Engineer: How does a small helical binder grip a surface where aromatic and aliphatic side chains lie among charges and exposed backbone? The target is an addiction module HigA family antidote from Duganella.

Target sequence: MIEDKMRPIHPGEILREDFMVPLKMKPAAFATVLDLPLPVLSDVLNEKRSISAEIAAHIVRHFGGHVDFWLRLQKSYDDKTASLKPGQPGPARPAASS

Starting minibinder: SEEEFELIAEIVFNQLQSYIRIYKQQGSDFFSEEFYEKVKRALEIIKKLAKGEELSPEEKEILKSFGFDKVLELRQ

This is the structural model for those sequences.
Amino acid sequence: MIEDKMRPIHPGEILREDFMVPLKMKPAAFATVLDLPLPVLSDVLNEKRSISAEIAAHIVRHFGGHVDFWLRLQKSYDDKTASLKPGQPGPARPAASS
Amino acid sequence: SEEEFELIAEIVFNQLQSYIRIYKQQGSDFFSEEFYEKVKRALEIIKKLAKGEELSPEEKEILKSFGFDKVLELRQ
Repeated sequence: MIEDKMRPIHPGEILREDFMVPLKMKPAAFATVLDLPLPVLSDVLNEKRSISAEIAAHIVRHFGGHVDFWLRLQKSYDDKTASLKPGQPGPARPAASS
Repeated sequence: SEEEFELIAEIVFNQLQSYIRIYKQQGSDFFSEEFYEKVKRALEIIKKLAKGEELSPEEKEILKSFGFDKVLELRQ
């Protein structure tokens, strides 16, 4: 069993699992509600794109909350995944060229 | 409208539940204990609002502190 403490949580997971799915929205409807281009939102939902301040502002404008929450969550995700050496597997060293 | 209120109230409830889940997974390094206690209070307040109960000024300020002004406006 994977220990669920300390695992990286991408903001796209929160948007998908805690908002889009429970609200029974398809990605296109969710993008419309947030006034975001579907490709941009889809990339965040699939964890292929970092949440930016602009994207976070759209979420907050429509859902409430604070932009800082989303940015802090993204930074936490980035910090945890950086320690897993994004790029080639291997010992802790400078990242391989991409 | 009542449909818009219900949607926004559900969104607020889900956001607060997300904060609980994140606190349980990330601990006080991400959210302070003070913030976590405030989240728990806000969950009770959104339930009161959804039932149609009136909120005290303090309860309204708690929701506003989370940026949830819209759900209060829709209930006016």

Analyst: It has to cover the greasy parts without stranding polar groups. Every structure and binding effect here is computed, not measured.

Engineer: Replacement positions refer to the binder. What about N to K at position 14 with S to Y at position 18?

Analyst: Both original residues, in the first helix, hydrogen-bond to target D18, with N14 using its backbone. The variant is predicted to bind far worse. It has no reliable placement, and neither replacement can be blamed alone.

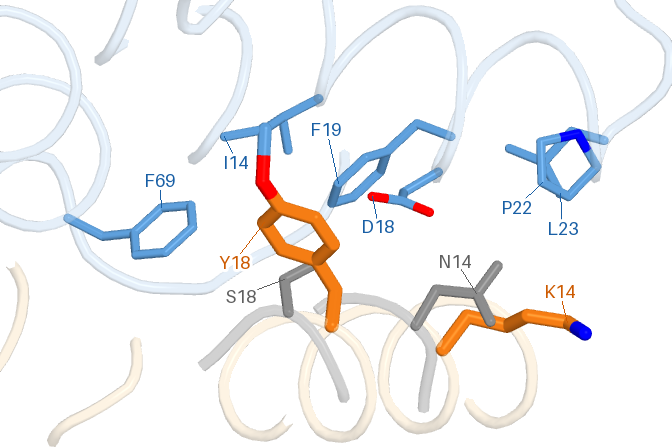
N to K at position 14 and S to Y at position 18 near target D18 and F19, with old side chains gray, new ones orange and target residues blue. Here and below, any dashes link polar atoms that lie close in one sampled model; only those that persist from model to model count as bonds in the text.

Engineer: And Q to N at position 15?

Analyst: Q15 rests against target F19. Predicted binding is greatly reduced, with no dependable binding arrangement. The shorter side chain may lose that contact.

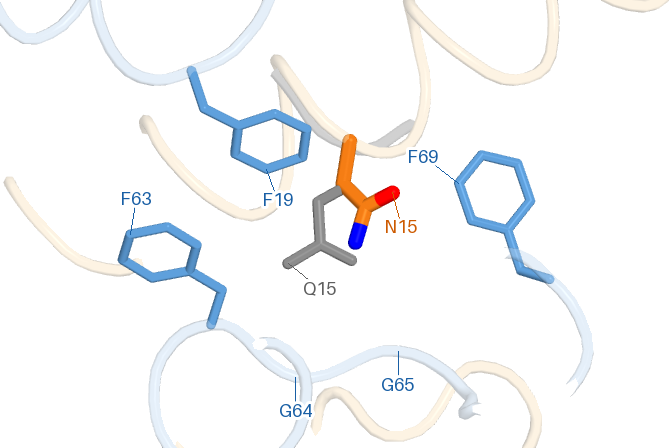
Q to N at position 15, with target F19 and F63.

Engineer: Take Q to E at position 15 with F to N at position 30.

Analyst: Besides Q15's contact, this affects loop residue F30, which lies against target F69, R72, L73 and S76 and makes a backbone hydrogen bond to R72. The pair is predicted to be strongly deleterious. Its placement is uncertain; either the added charge or the missing ring could be responsible.

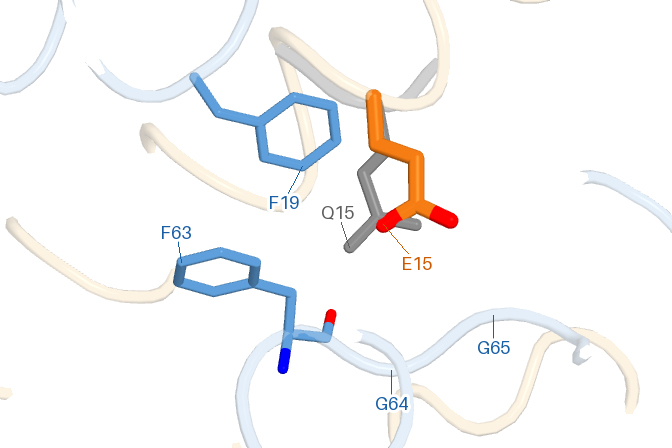
Q to E at position 15, with target F19 and G64.

Engineer: What of F to N at position 66 with G to Y at position 67?

Analyst: F66, in the third helix, only grazes target G65 and H66, while loop residue G67 bonds backbone to backbone with target G65. This is expected to be a much weaker binder, with no clear docking position. The loop may need glycine's flexibility, though the effects cannot be separated.

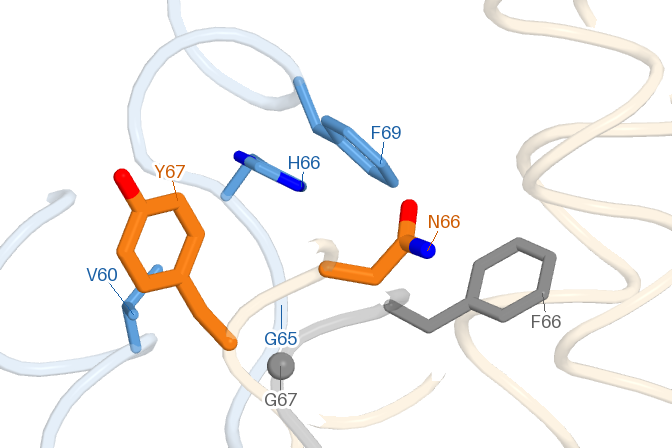
F to N at position 66 and G to Y at position 67, with target G65 and H66.

Engineer: Suppose S to Y at position 18 comes with Y to W at position 19.

Analyst: S18 bonds to target D18, and Y19 leans on target F69. Predicted binding falls sharply, and no trustworthy complex emerges. Either larger side chain might crowd the helix face.

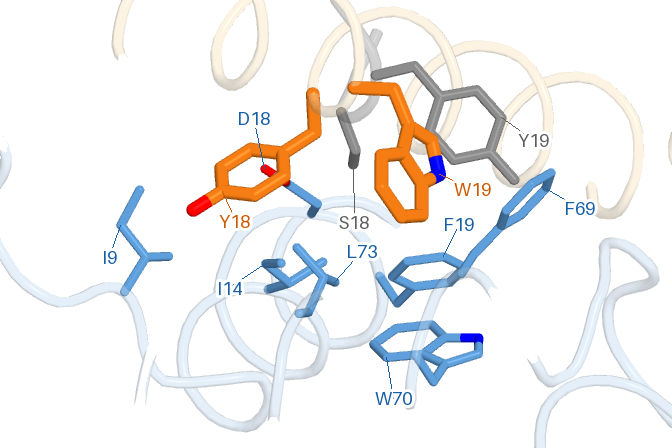
S to Y at position 18 and Y to W at position 19, with target D18 and F69.

Engineer: How about F to A at position 66?

Analyst: The ring has only that glancing contact. The variant is predicted to bind much worse. A66 makes a backbone hydrogen bond to target H66, but binder Q25 loses target I9, and binder Q26 loses its bond to target R7's backbone. These distant losses suggest that F66 supports the binder's own shape.

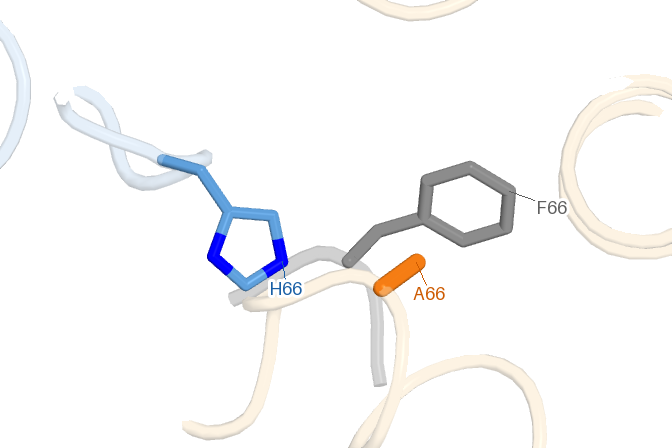
F to A at position 66, with target H66.

Engineer: And I to V at position 8 with I to E at position 22?

Analyst: In the first helix, I8 brushes target H62, and I22 sits against target F69 and L73. Together the replacements are predicted to be highly deleterious, leaving the placement unresolved. Burying a carboxylate would plausibly be costly, but it is not tested alone.

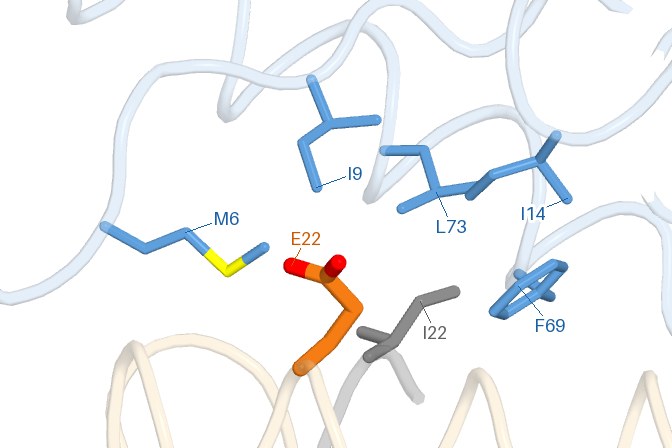
I to E at position 22, with target F69 and L73.

Engineer: What does N to T at position 14 do?

Analyst: N14 has its hydrogen bond to target D18's backbone. A far weaker binder is expected. T14 keeps that bond, and binder Q26 gains contact with target M6, so the contacts do not explain the drop.

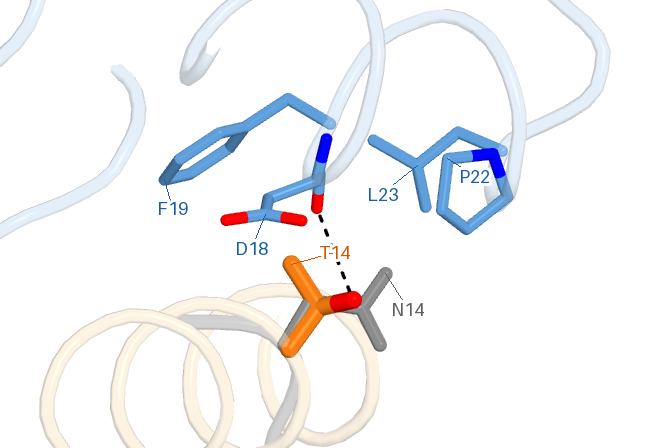
N to T at position 14, with target D18 and F19.

Engineer: Consider F to R at position 30.

Analyst: F30 covers the target patch around F69 and L73. Predicted binding is severely reduced, and the binder finds no convincing position. Arginine probably replaces the ring's packing poorly while bringing positive charge near target R72.

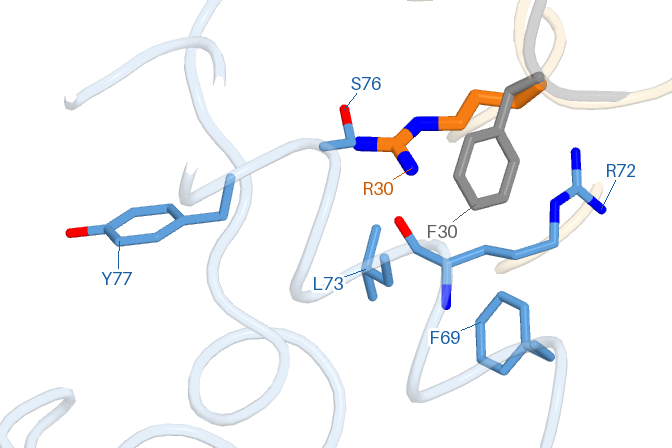
F to R at position 30, with the variant laid onto the earlier design's pose beside target F69, R72 and L73.

Engineer: What about Q to R at position 15 with F to L at position 68?

Analyst: Q15 meets target F19, and F68, in the fourth helix, meets target G64. The combination is predicted to bind far worse. Without a reliable structure, the added charge and lost ring both remain suspects.

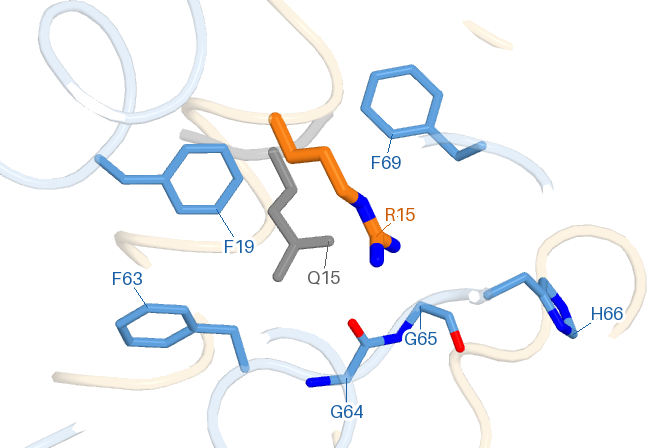
Q to R at position 15, with target F19 and F63.

Engineer: And F to I at position 31?

Analyst: This loop residue presses on target F69. The replacement is predicted to be very deleterious, with no settled binding geometry. A branched side chain may not reproduce the ring-to-ring fit.

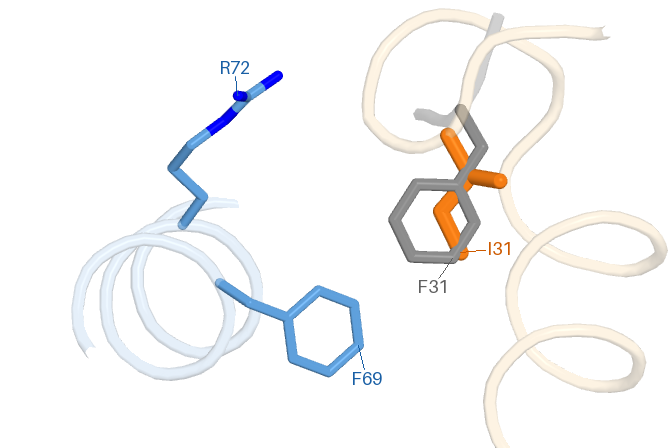
F to I at position 31, with target F69 and R72.

Engineer: How does E to I at position 10 fare?

Analyst: E10, in the first helix, touches target L23. Predicted binding is reduced. Isoleucine touches the same residue, so the added hydrophobicity apparently buys nothing, and the contacts leave the loss unexplained.

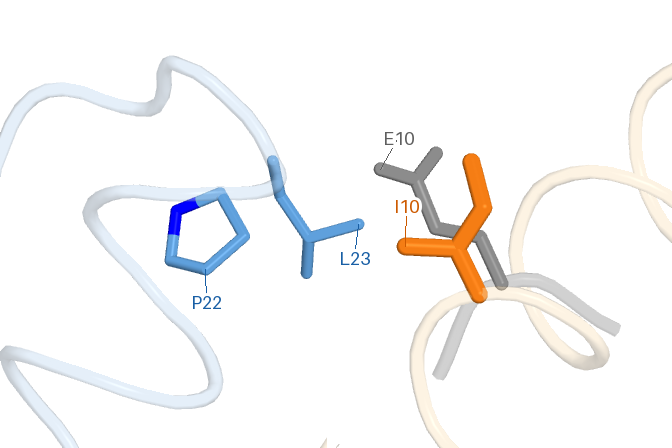
E to I at position 10, with target P22 and L23.

Engineer: What about L to F at position 7?

Analyst: L7, early in the first helix, hardly reaches target L23 and M25. The variant is expected to be a much stronger binder and becomes the current lead. F7 nestles against target L23, M25, V33 and F63, probably filling hydrophobic space that leucine leaves open.

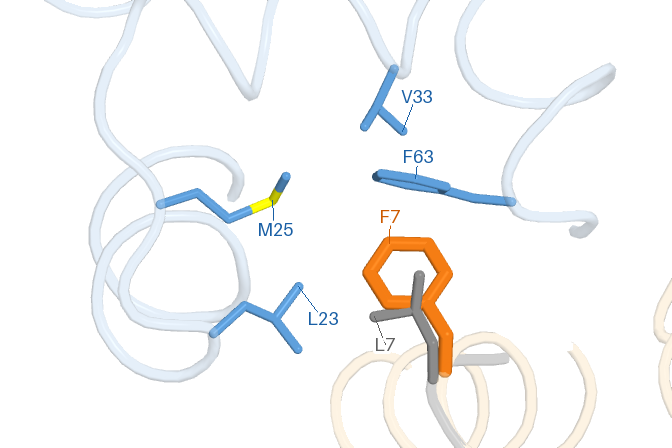
L to F at position 7, with target L23, M25, V33 and F63.

Engineer: With F7 in place, what does N to L at position 14 do?

Analyst: Here N14 bonds to target D18's backbone and touches target F19. The replacement is predicted to be beneficial and is carried forward. L14 gives up the bond and contacts target F19, P22 and L23, though binder F7 loses target F63. Nonpolar coverage seems worth more than the bond, which threonine keeps to no benefit.

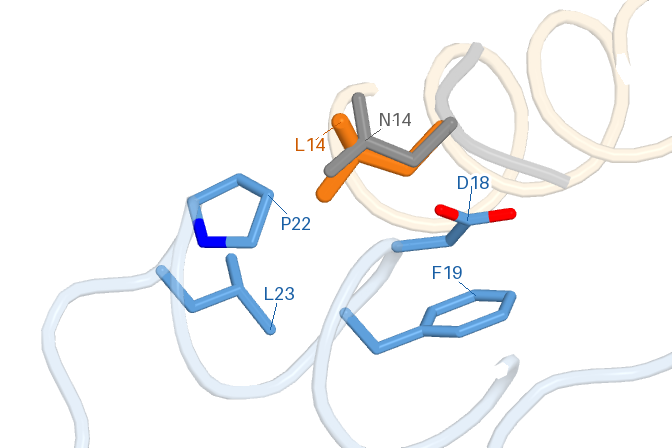
N to L at position 14, with target F19, P22 and L23.

Engineer: Take Q to Y at position 15 with R to Y at position 21.

Analyst: Q15 touches target F19. R21, further along the helix, forms salt bridges with target E13 and D18 but sits near the like-charged target R7. Predicted binding is improved, and both replacements join the current lead.

Y15 contacts target F19, F63, G64, G65, F69 and W70, hydrogen-bonding to W70 and G64's backbone. Y21 bonds to target R7 and E13 and lies against target I14 and R93. Binder F7 and I22 pick up target F63 and L73 respectively, while binder S18 loses its hydrogen bond and binder F68 its contact with target G64. Fuller packing and relieved repulsion could both contribute, so neither tyrosine gets sole credit.

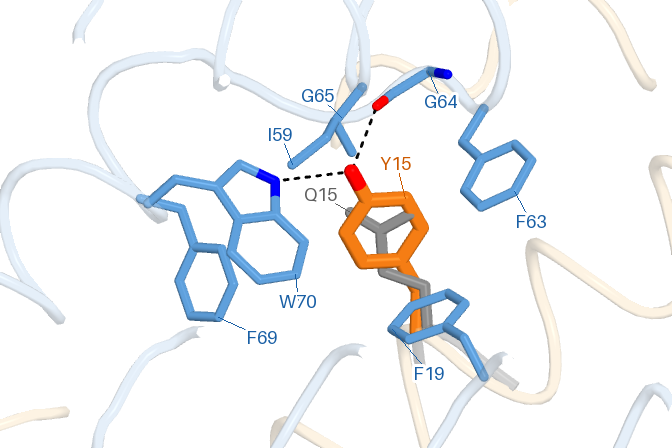
Q to Y at position 15, with target F19, F63, G64, F69 and W70.

Engineer: And Y to W at position 15?

Analyst: Y15 occupies that aromatic pocket, bonded to target G64 and W70. The variant is predicted to bind far worse than the current lead. W15 keeps the packing and reaches target I59, but those hydrogen bonds vanish. Binder F68 gains target G65, while binder F30 loses target F69. The pocket seems to suit tyrosine's size and hydroxyl.

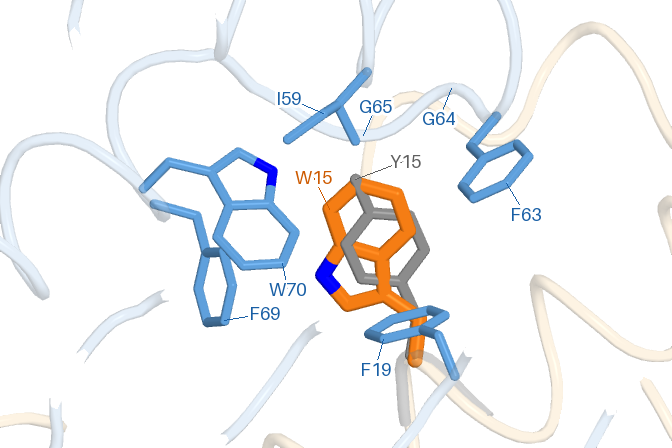
Y to W at position 15, with target I59, G64 and W70.

Engineer: Which design comes out best overall?

Analyst: The one carrying F7, L14, Y15 and Y21. It is predicted to bind far better than the start, with a confidently modelled interface.

Final sequence: SEEEFEFIAEIVFLYLQSYIYIYKQQGSDFFSEEFYEKVKRALEIIKKLAKGEELSPEEKEILKSFGFDKVLELRQ

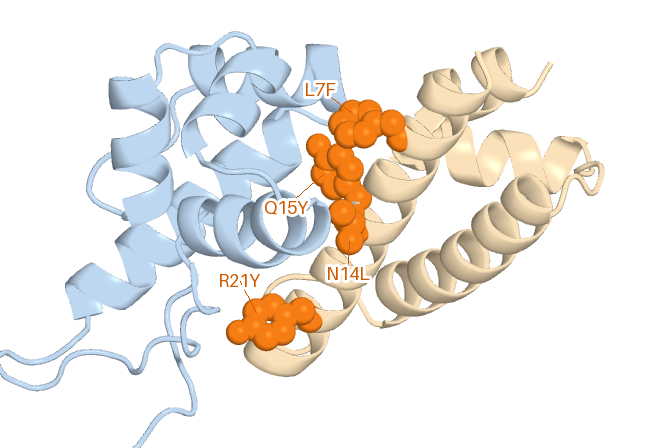
The final complex, with the target pale blue, the binder pale orange and side chains that differ from the start as orange spheres.

Engineer: So what does this target want?

Analyst: The predictions favor a first helix with hydrophobic F7, I11 and L14 covering the target patch around F19 and L23. They favor tyrosines at binder positions 15 and 21, introduced together, where rings can both pack and hydrogen-bond. Binder Y19, I22, F30 and F31 supply nonpolar surface around target F69, while binder Q26, S65 and G67 bond to the target's backbone.

The predictions disfavor asparagine or tryptophan at binder position 15, threonine at 14, isoleucine at 10, and removing the rings at 30, 31 or 66, even though F66 scarcely meets the target. Charges at 14, 15 and 22 also look unfavorable, but appear only in paired replacements.